The target is a DUF995 domain-containing protein from Phyllobacteriaceae.

Target sequence: MMKTNRTNRETWSHGRFQGWLRVSSVLAGIVLFSSHSGASEHVVVPENARVMTGVELYTLYRDKTWKWADGAGRMQDKGRVFKAVAGSGETASRAEGRWIVTDRGQLCFKAAWHTQTGTFPDKTCFSHKTYGGTVFQKREPSGDWYVFKNSEPTDSDEFSKLVREDLVSAQLEAIQNPPQNTIQ

Starting binder: MTKEERIEKALLLFQQFEQIAFDVFMEDKDASDMTDEEWDEFFDKTEELAVKLLKENGFEDFEE

All structures and binding outcomes here are in silico predictions, not measurements.

## Design 1

E18R/D30L is predicted to boost binding over the starting binder. In the binder's loop, D30 hydrogen-bonds to the target's T102 and rests against R104 and Q106. Leucine gives up the bond but keeps the packing, and may suit the hydrocarbon portions of those long side chains. In helix 1, E18R trades a salt bridge with the target's R80 for contact between like charges, which is hard to read as helpful. Binder Q15 also gains a hydrogen bond to the target's V101 backbone, while binder E47 loses its salt bridge to target R98. Neither replacement can be credited alone, and the pair becomes the incumbent.

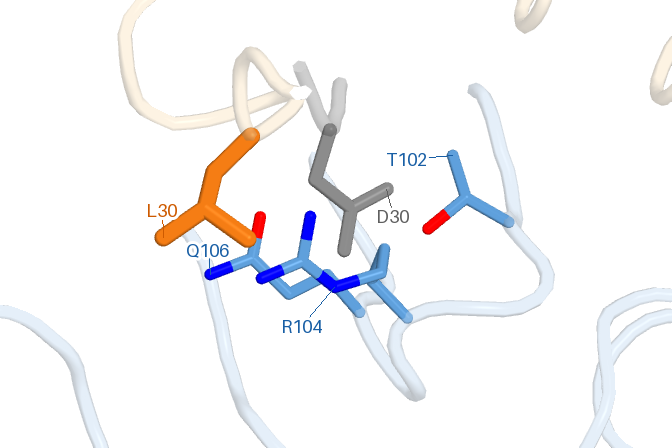
D30L beside the target's T102, R104 and Q106, with the old side chain gray, the new one orange and target residues blue. Throughout, dashed lines are the polar contacts of just the one model drawn; the text goes by what most predictions agree on, which may be fewer bonds.

## Design 2

With D33S/E63R, predicted binding diminishes. Both original residues lie in loops and only graze the target. S33 makes no lasting contact, while R63 lies against the target's D77 and K78, forming a salt bridge with D77. However, binder D36 loses its bridge to target K110, so a new charge pair at the edge may not make up for changes elsewhere. The incumbent stays.

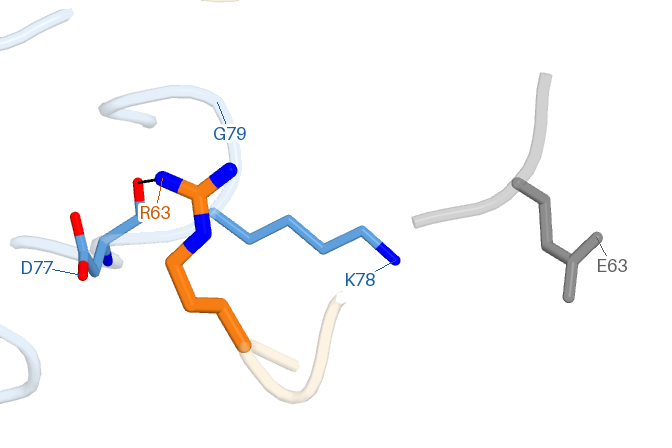
E63R near the target's D77, K78 and G79, with the old binder laid onto the new pose.

## Design 3

E8Q/F43Y/F62L is also predicted to diminish binding. In helix 1, Q8 reduces a salt bridge with the target's R62 to a hydrogen bond. In helix 2, Y43 sits against the target's R80 and R98 as phenylalanine does, and near the C-terminus L62 loses a faint contact with target K78. The bridge from binder D36 to target K110 goes too. Weaker charge pairing is a plausible cause, and none of these replacements is kept.

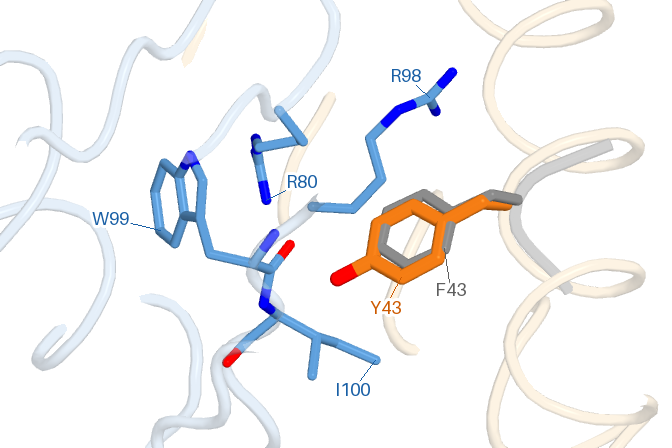
F43Y with the target's R80, R98, W99 and I100.

## Design 4

D36E/D61E leaves predicted binding about the same. At position 36 in helix 2, the longer glutamate still touches the target's K110 but no longer forms the salt bridge. Loop position 61 has no stable contact with either acid. That bridge therefore looks dispensable, which argues against blaming it alone for the previous two results. The incumbent is unchanged.

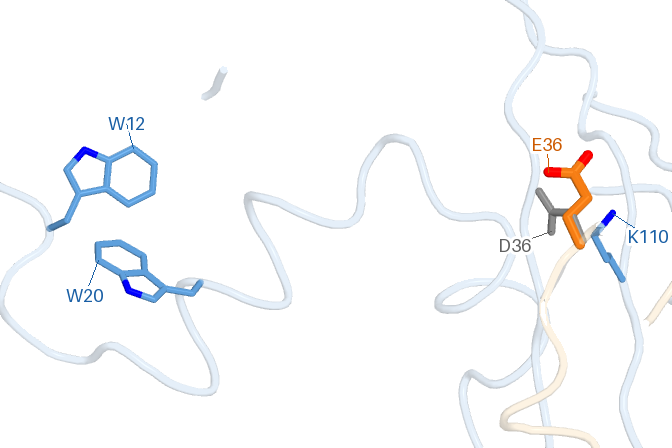
D36E with the target's W12, W20 and K110.

## Design 5

E37K/F43Y is predicted to diminish binding sharply. Position 37 in helix 2 stays clear of the target. Y43 now hydrogen-bonds to the target's R98 and G79 backbone, but the pose shifts: binder L11 and L12 leave target Y58, and binder E8 loses target R62. The new bonds may come at the cost of seating helix 1 properly. Tyrosine causes no such shift in design 3, though, so the charge reversal at 37 could contribute. Both are dropped.

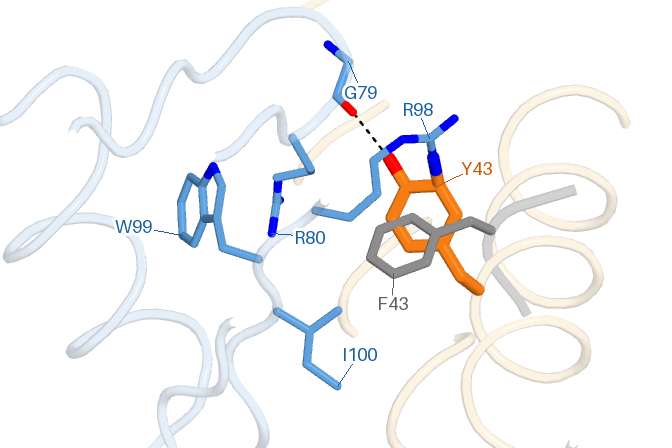
F43Y among the target's G79, R80, R98, W99 and I100.

## Design 6

A21I/E27G/E47D is predicted to boost binding. In helix 2, E47 only brushes the target's G79, R80 and R98, whereas the shorter D47 forms a salt bridge with R98. Position 21 in helix 1 and position 27 in the loop have no persistent target contact before or after, though they could affect the binder's own shape. The bridge is the most visible explanation, without being isolated. All three replacements enter the incumbent.

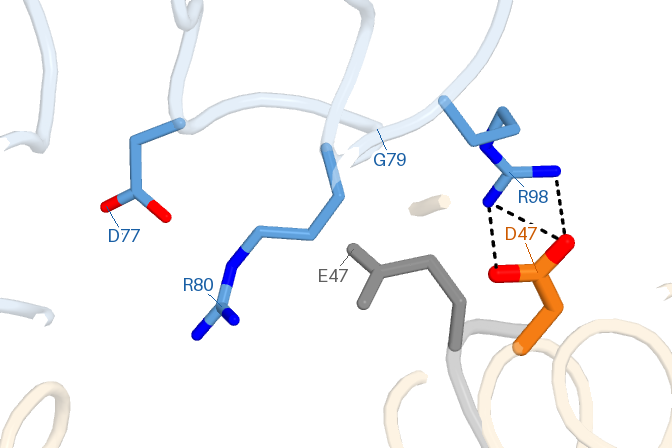
E47D near the target's D77, G79, R80 and R98.

## Design 7

Predicted binding diminishes with Q15E/M34F. In helix 1, Q15 nestles against the target's G54, V55 and Y58 and hydrogen-bonds to R80 and the V101 backbone. Glutamate lacks the amide NH₂ needed to donate to a backbone carbonyl. In a shifted pose, E15 forms a salt bridge with target R80 but sits near the like-charged D77, and binder L11 and L12 lose target Y58. In the loop, F34 preserves methionine's backbone bond to target K123. The neutral amide seems the better fit at 15, and the incumbent stands.

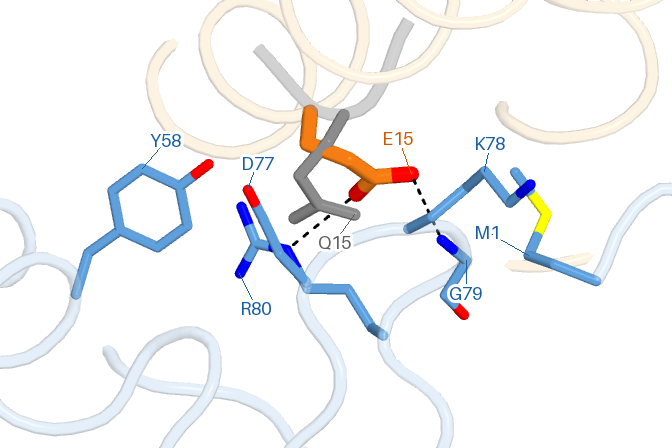
Q15E with the target's M1, Y58, D77, K78, G79 and R80, the old binder laid onto the new pose.

## Design 8

F22K/M34F/W39M is predicted to diminish binding greatly. The model cannot place this binder with confidence, so its new contacts are unknown. In the incumbent, F22 in helix 1 covers the target's I100 and T102, and W39 in helix 2 spans R98, I100, C108, F109, K110 and K123. Swapping these rings for a charged chain and a slimmer one probably strips away much of the hydrophobic interface, though the effect of the loop replacement M34F cannot be separated out. Nothing carries forward.

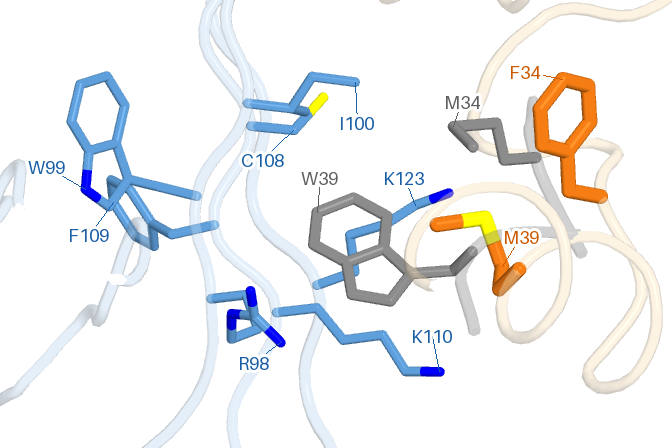
W39M and M34F by the target's R98, W99, I100, C108, F109, K110 and K123, with the variant laid onto the earlier design's pose.

## Design 9

A31S/E37Q makes no real difference to predicted binding. In the loop, S31 keeps alanine's backbone hydrogen bonds to the target's Q106 and K123 and adds a side-chain bond to Q106. Q37 remains out of contact. The main chain seems to do the work at 31, and an extra bond may gain little when water can satisfy the same groups. The incumbent remains.

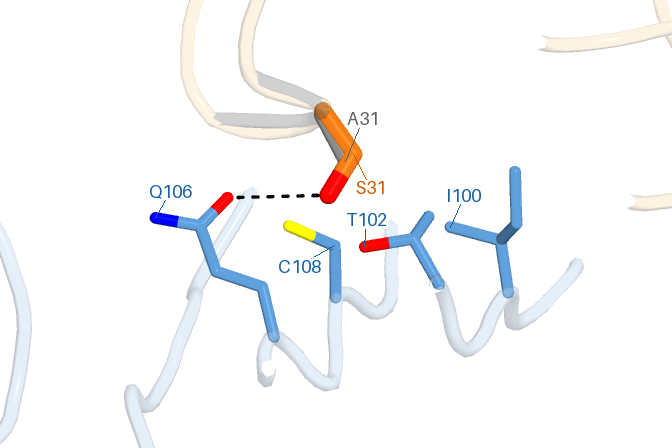
A31S beside the target's I100, T102, Q106 and C108.

## Design 10

For R18M/F43G, the prediction is heavily diminished binding. M18 leaves the target's R80 and touches G54. G43 has no side chain to replace the ring lying against target R98, and binder F22 loses target I100. Glycine probably leaves a gap and destabilizes helix 2, although methionine may share the blame. New salt bridges from binder D40 and D44 to target K110 and R98 do not rescue the design, which is discarded.

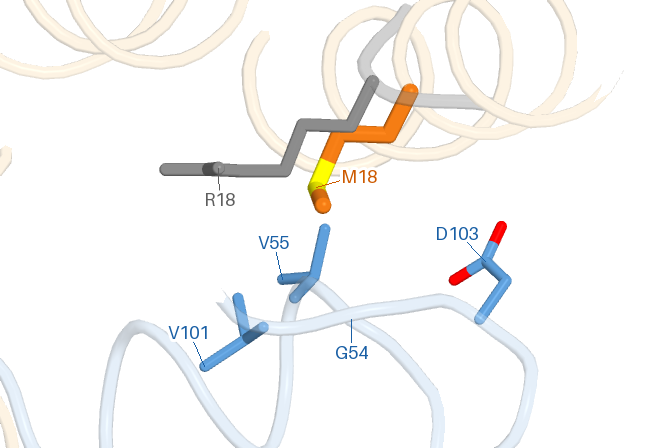
R18M near the target's G54, V55, V101 and D103, with the old binder laid onto the new pose.

## Design 11

F14V/R18Q is predicted to boost binding. Q18 hydrogen-bonds to the target's R80, replacing a close approach of positive charges with a neutral partner. One helical turn away, V14 just reaches R80, where F14 has no regular contact. Binder M34 gains target I100 as binder F22 loses it, and binder E8 gives up its bridge to target R62. Relief of repulsion is a reasonable inference, but valine may contribute. This is the new incumbent.

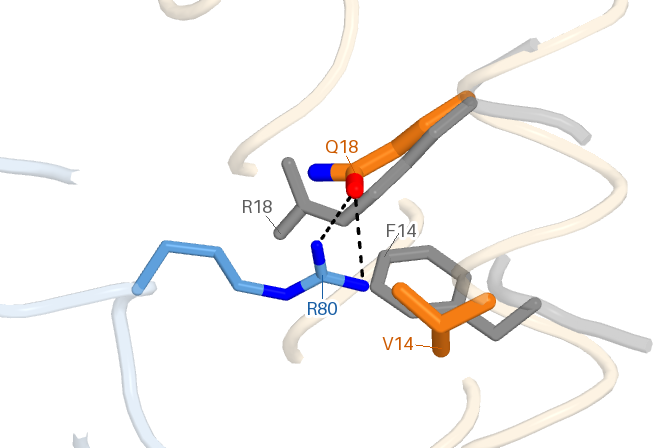
R18Q and F14V beside the target's R80.

## Design 12

A10K/F17K/W39F is predicted to diminish binding substantially. F39 retains the target's I100, C108, K110 and K123 but loses R98, and binder M34 comes away from I100. Positions 10 and 17 in helix 1 do not engage the target before or after. Lysines there might disturb the binder's own packing, or add unwelcome positive charge toward an arginine-rich site. The incumbent holds.

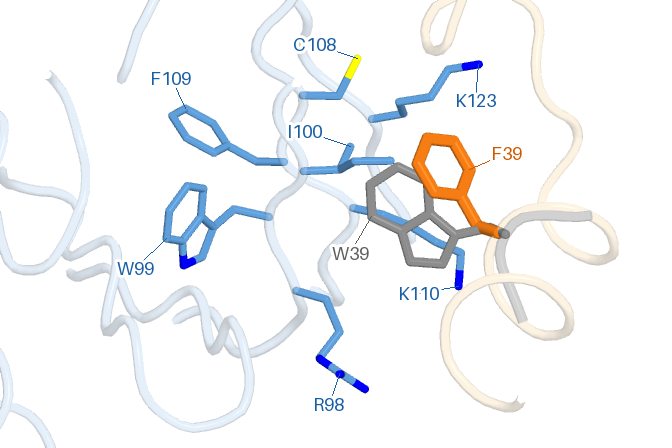
W39F with the target's R98, W99, I100, C108, F109, K110 and K123.

## Design 13

With I7L/W39F, predicted binding is essentially unchanged. Here F39 keeps the target's R98, I100, K110 and K123, losing only C108. In helix 1, L7 lightly touches target R62, and binder L12 and Q16 gain target V55. The smaller ring can apparently serve at 39, which casts suspicion on the lysines in design 12, unless I7L is compensating. Neither replacement is adopted.

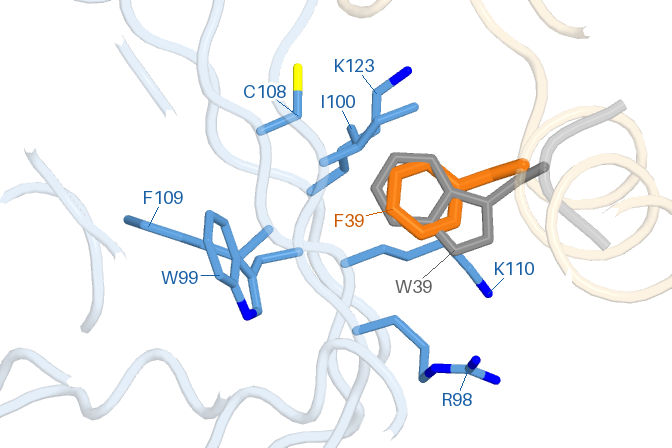
W39F against the target's R98, W99, I100, C108, F109, K110 and K123.

## Design 14

R6K/A10K/W39F diminishes binding in the prediction. F39 touches the same target residues as in design 13, and neither helix 1 lysine engages the target, so the contacts do not explain the difference. A10K appears in both W39F designs that lose ground, making it a suspect, though it is never tested alone. The incumbent is retained.

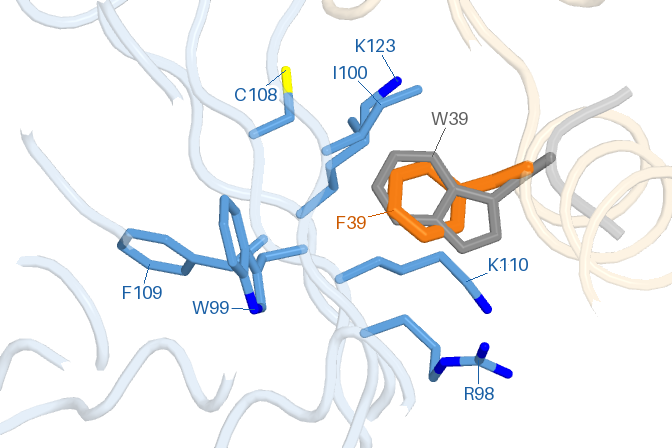
W39F alongside the target's R98, W99, I100, C108, F109, K110 and K123.

## Design 15

L30P/F43W is predicted to diminish binding by a wide margin. P30 keeps only a faint hold on the target's R104 and Q106, and proline restricts the loop's backbone. W43 still meets the target's R80 and R98 but loses I100, while binder L11 leaves target Y58 and D77. Either a constrained loop or an oversized ring could be responsible, and both replacements are rejected.

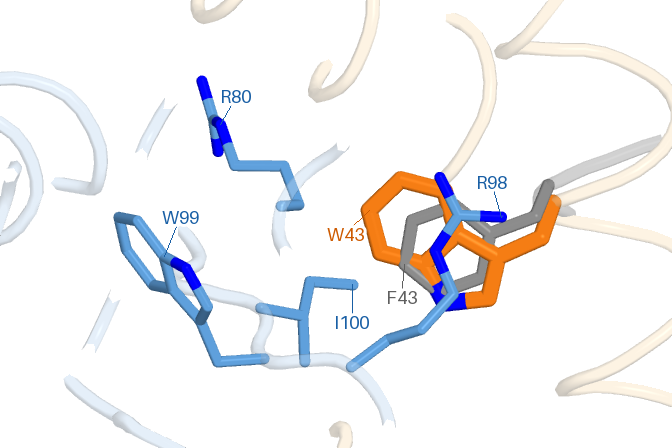
F43W with the target's R80, R98, W99 and I100.

## What the predictions favor

The best overall is design 11, carrying F14V/E18Q/A21I/E27G/D30L/E47D. It has a confidently modelled interface and far better predicted binding than the start.

Final binder: MTKEERIEKALLLVQQFQQIIFDVFMGDKLASDMTDEEWDEFFDKTDELAVKLLKENGFEDFEE

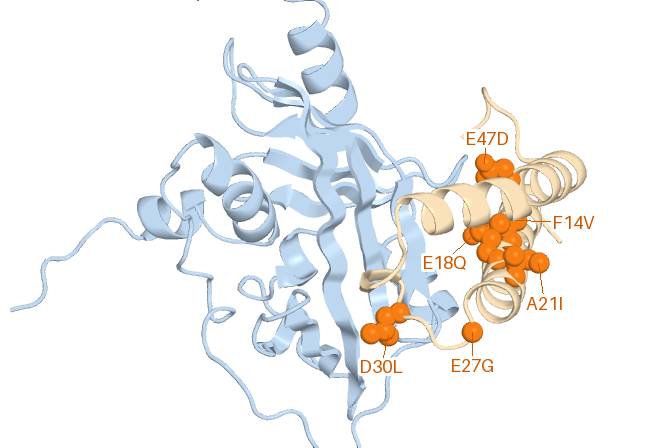
The final complex, with the target pale blue, the binder pale orange and side chains that differ from the start as orange spheres.

The predictions favor hydrophobic cover around the target's I100, supplied by binder M34, W39, F42 and F43, with F22 nearby on target T102. Position 39 suits an aromatic ring, with phenylalanine tolerated in one setting. Position 43 does best as phenylalanine: every design with tyrosine, tryptophan or glycine there fares worse, always alongside other replacements.

In helix 1, the favored pattern is leucine at 11 against the target's Y58, and neutral glutamines at 15, 18 and 19 bonding to the target's R80 and its V101 and D103 backbone. The loop pairs leucine at 30 with target R104 and Q106, while the main chain of binder residues 31, 32 and 34 bonds to target Q106 or K123. Aspartates at 28, 36 and 47 meet the target's R104, K110 and R98, though the bridge from 36 seems optional.

The predictions argue against stripping the rings at 22 and 39 together, and more tentatively against an acid at 15, proline at 30 and lysine at 10 or 17. Above all, they disfavor gaining a polar contact at the price of pulling helix 1 off the target's Y58.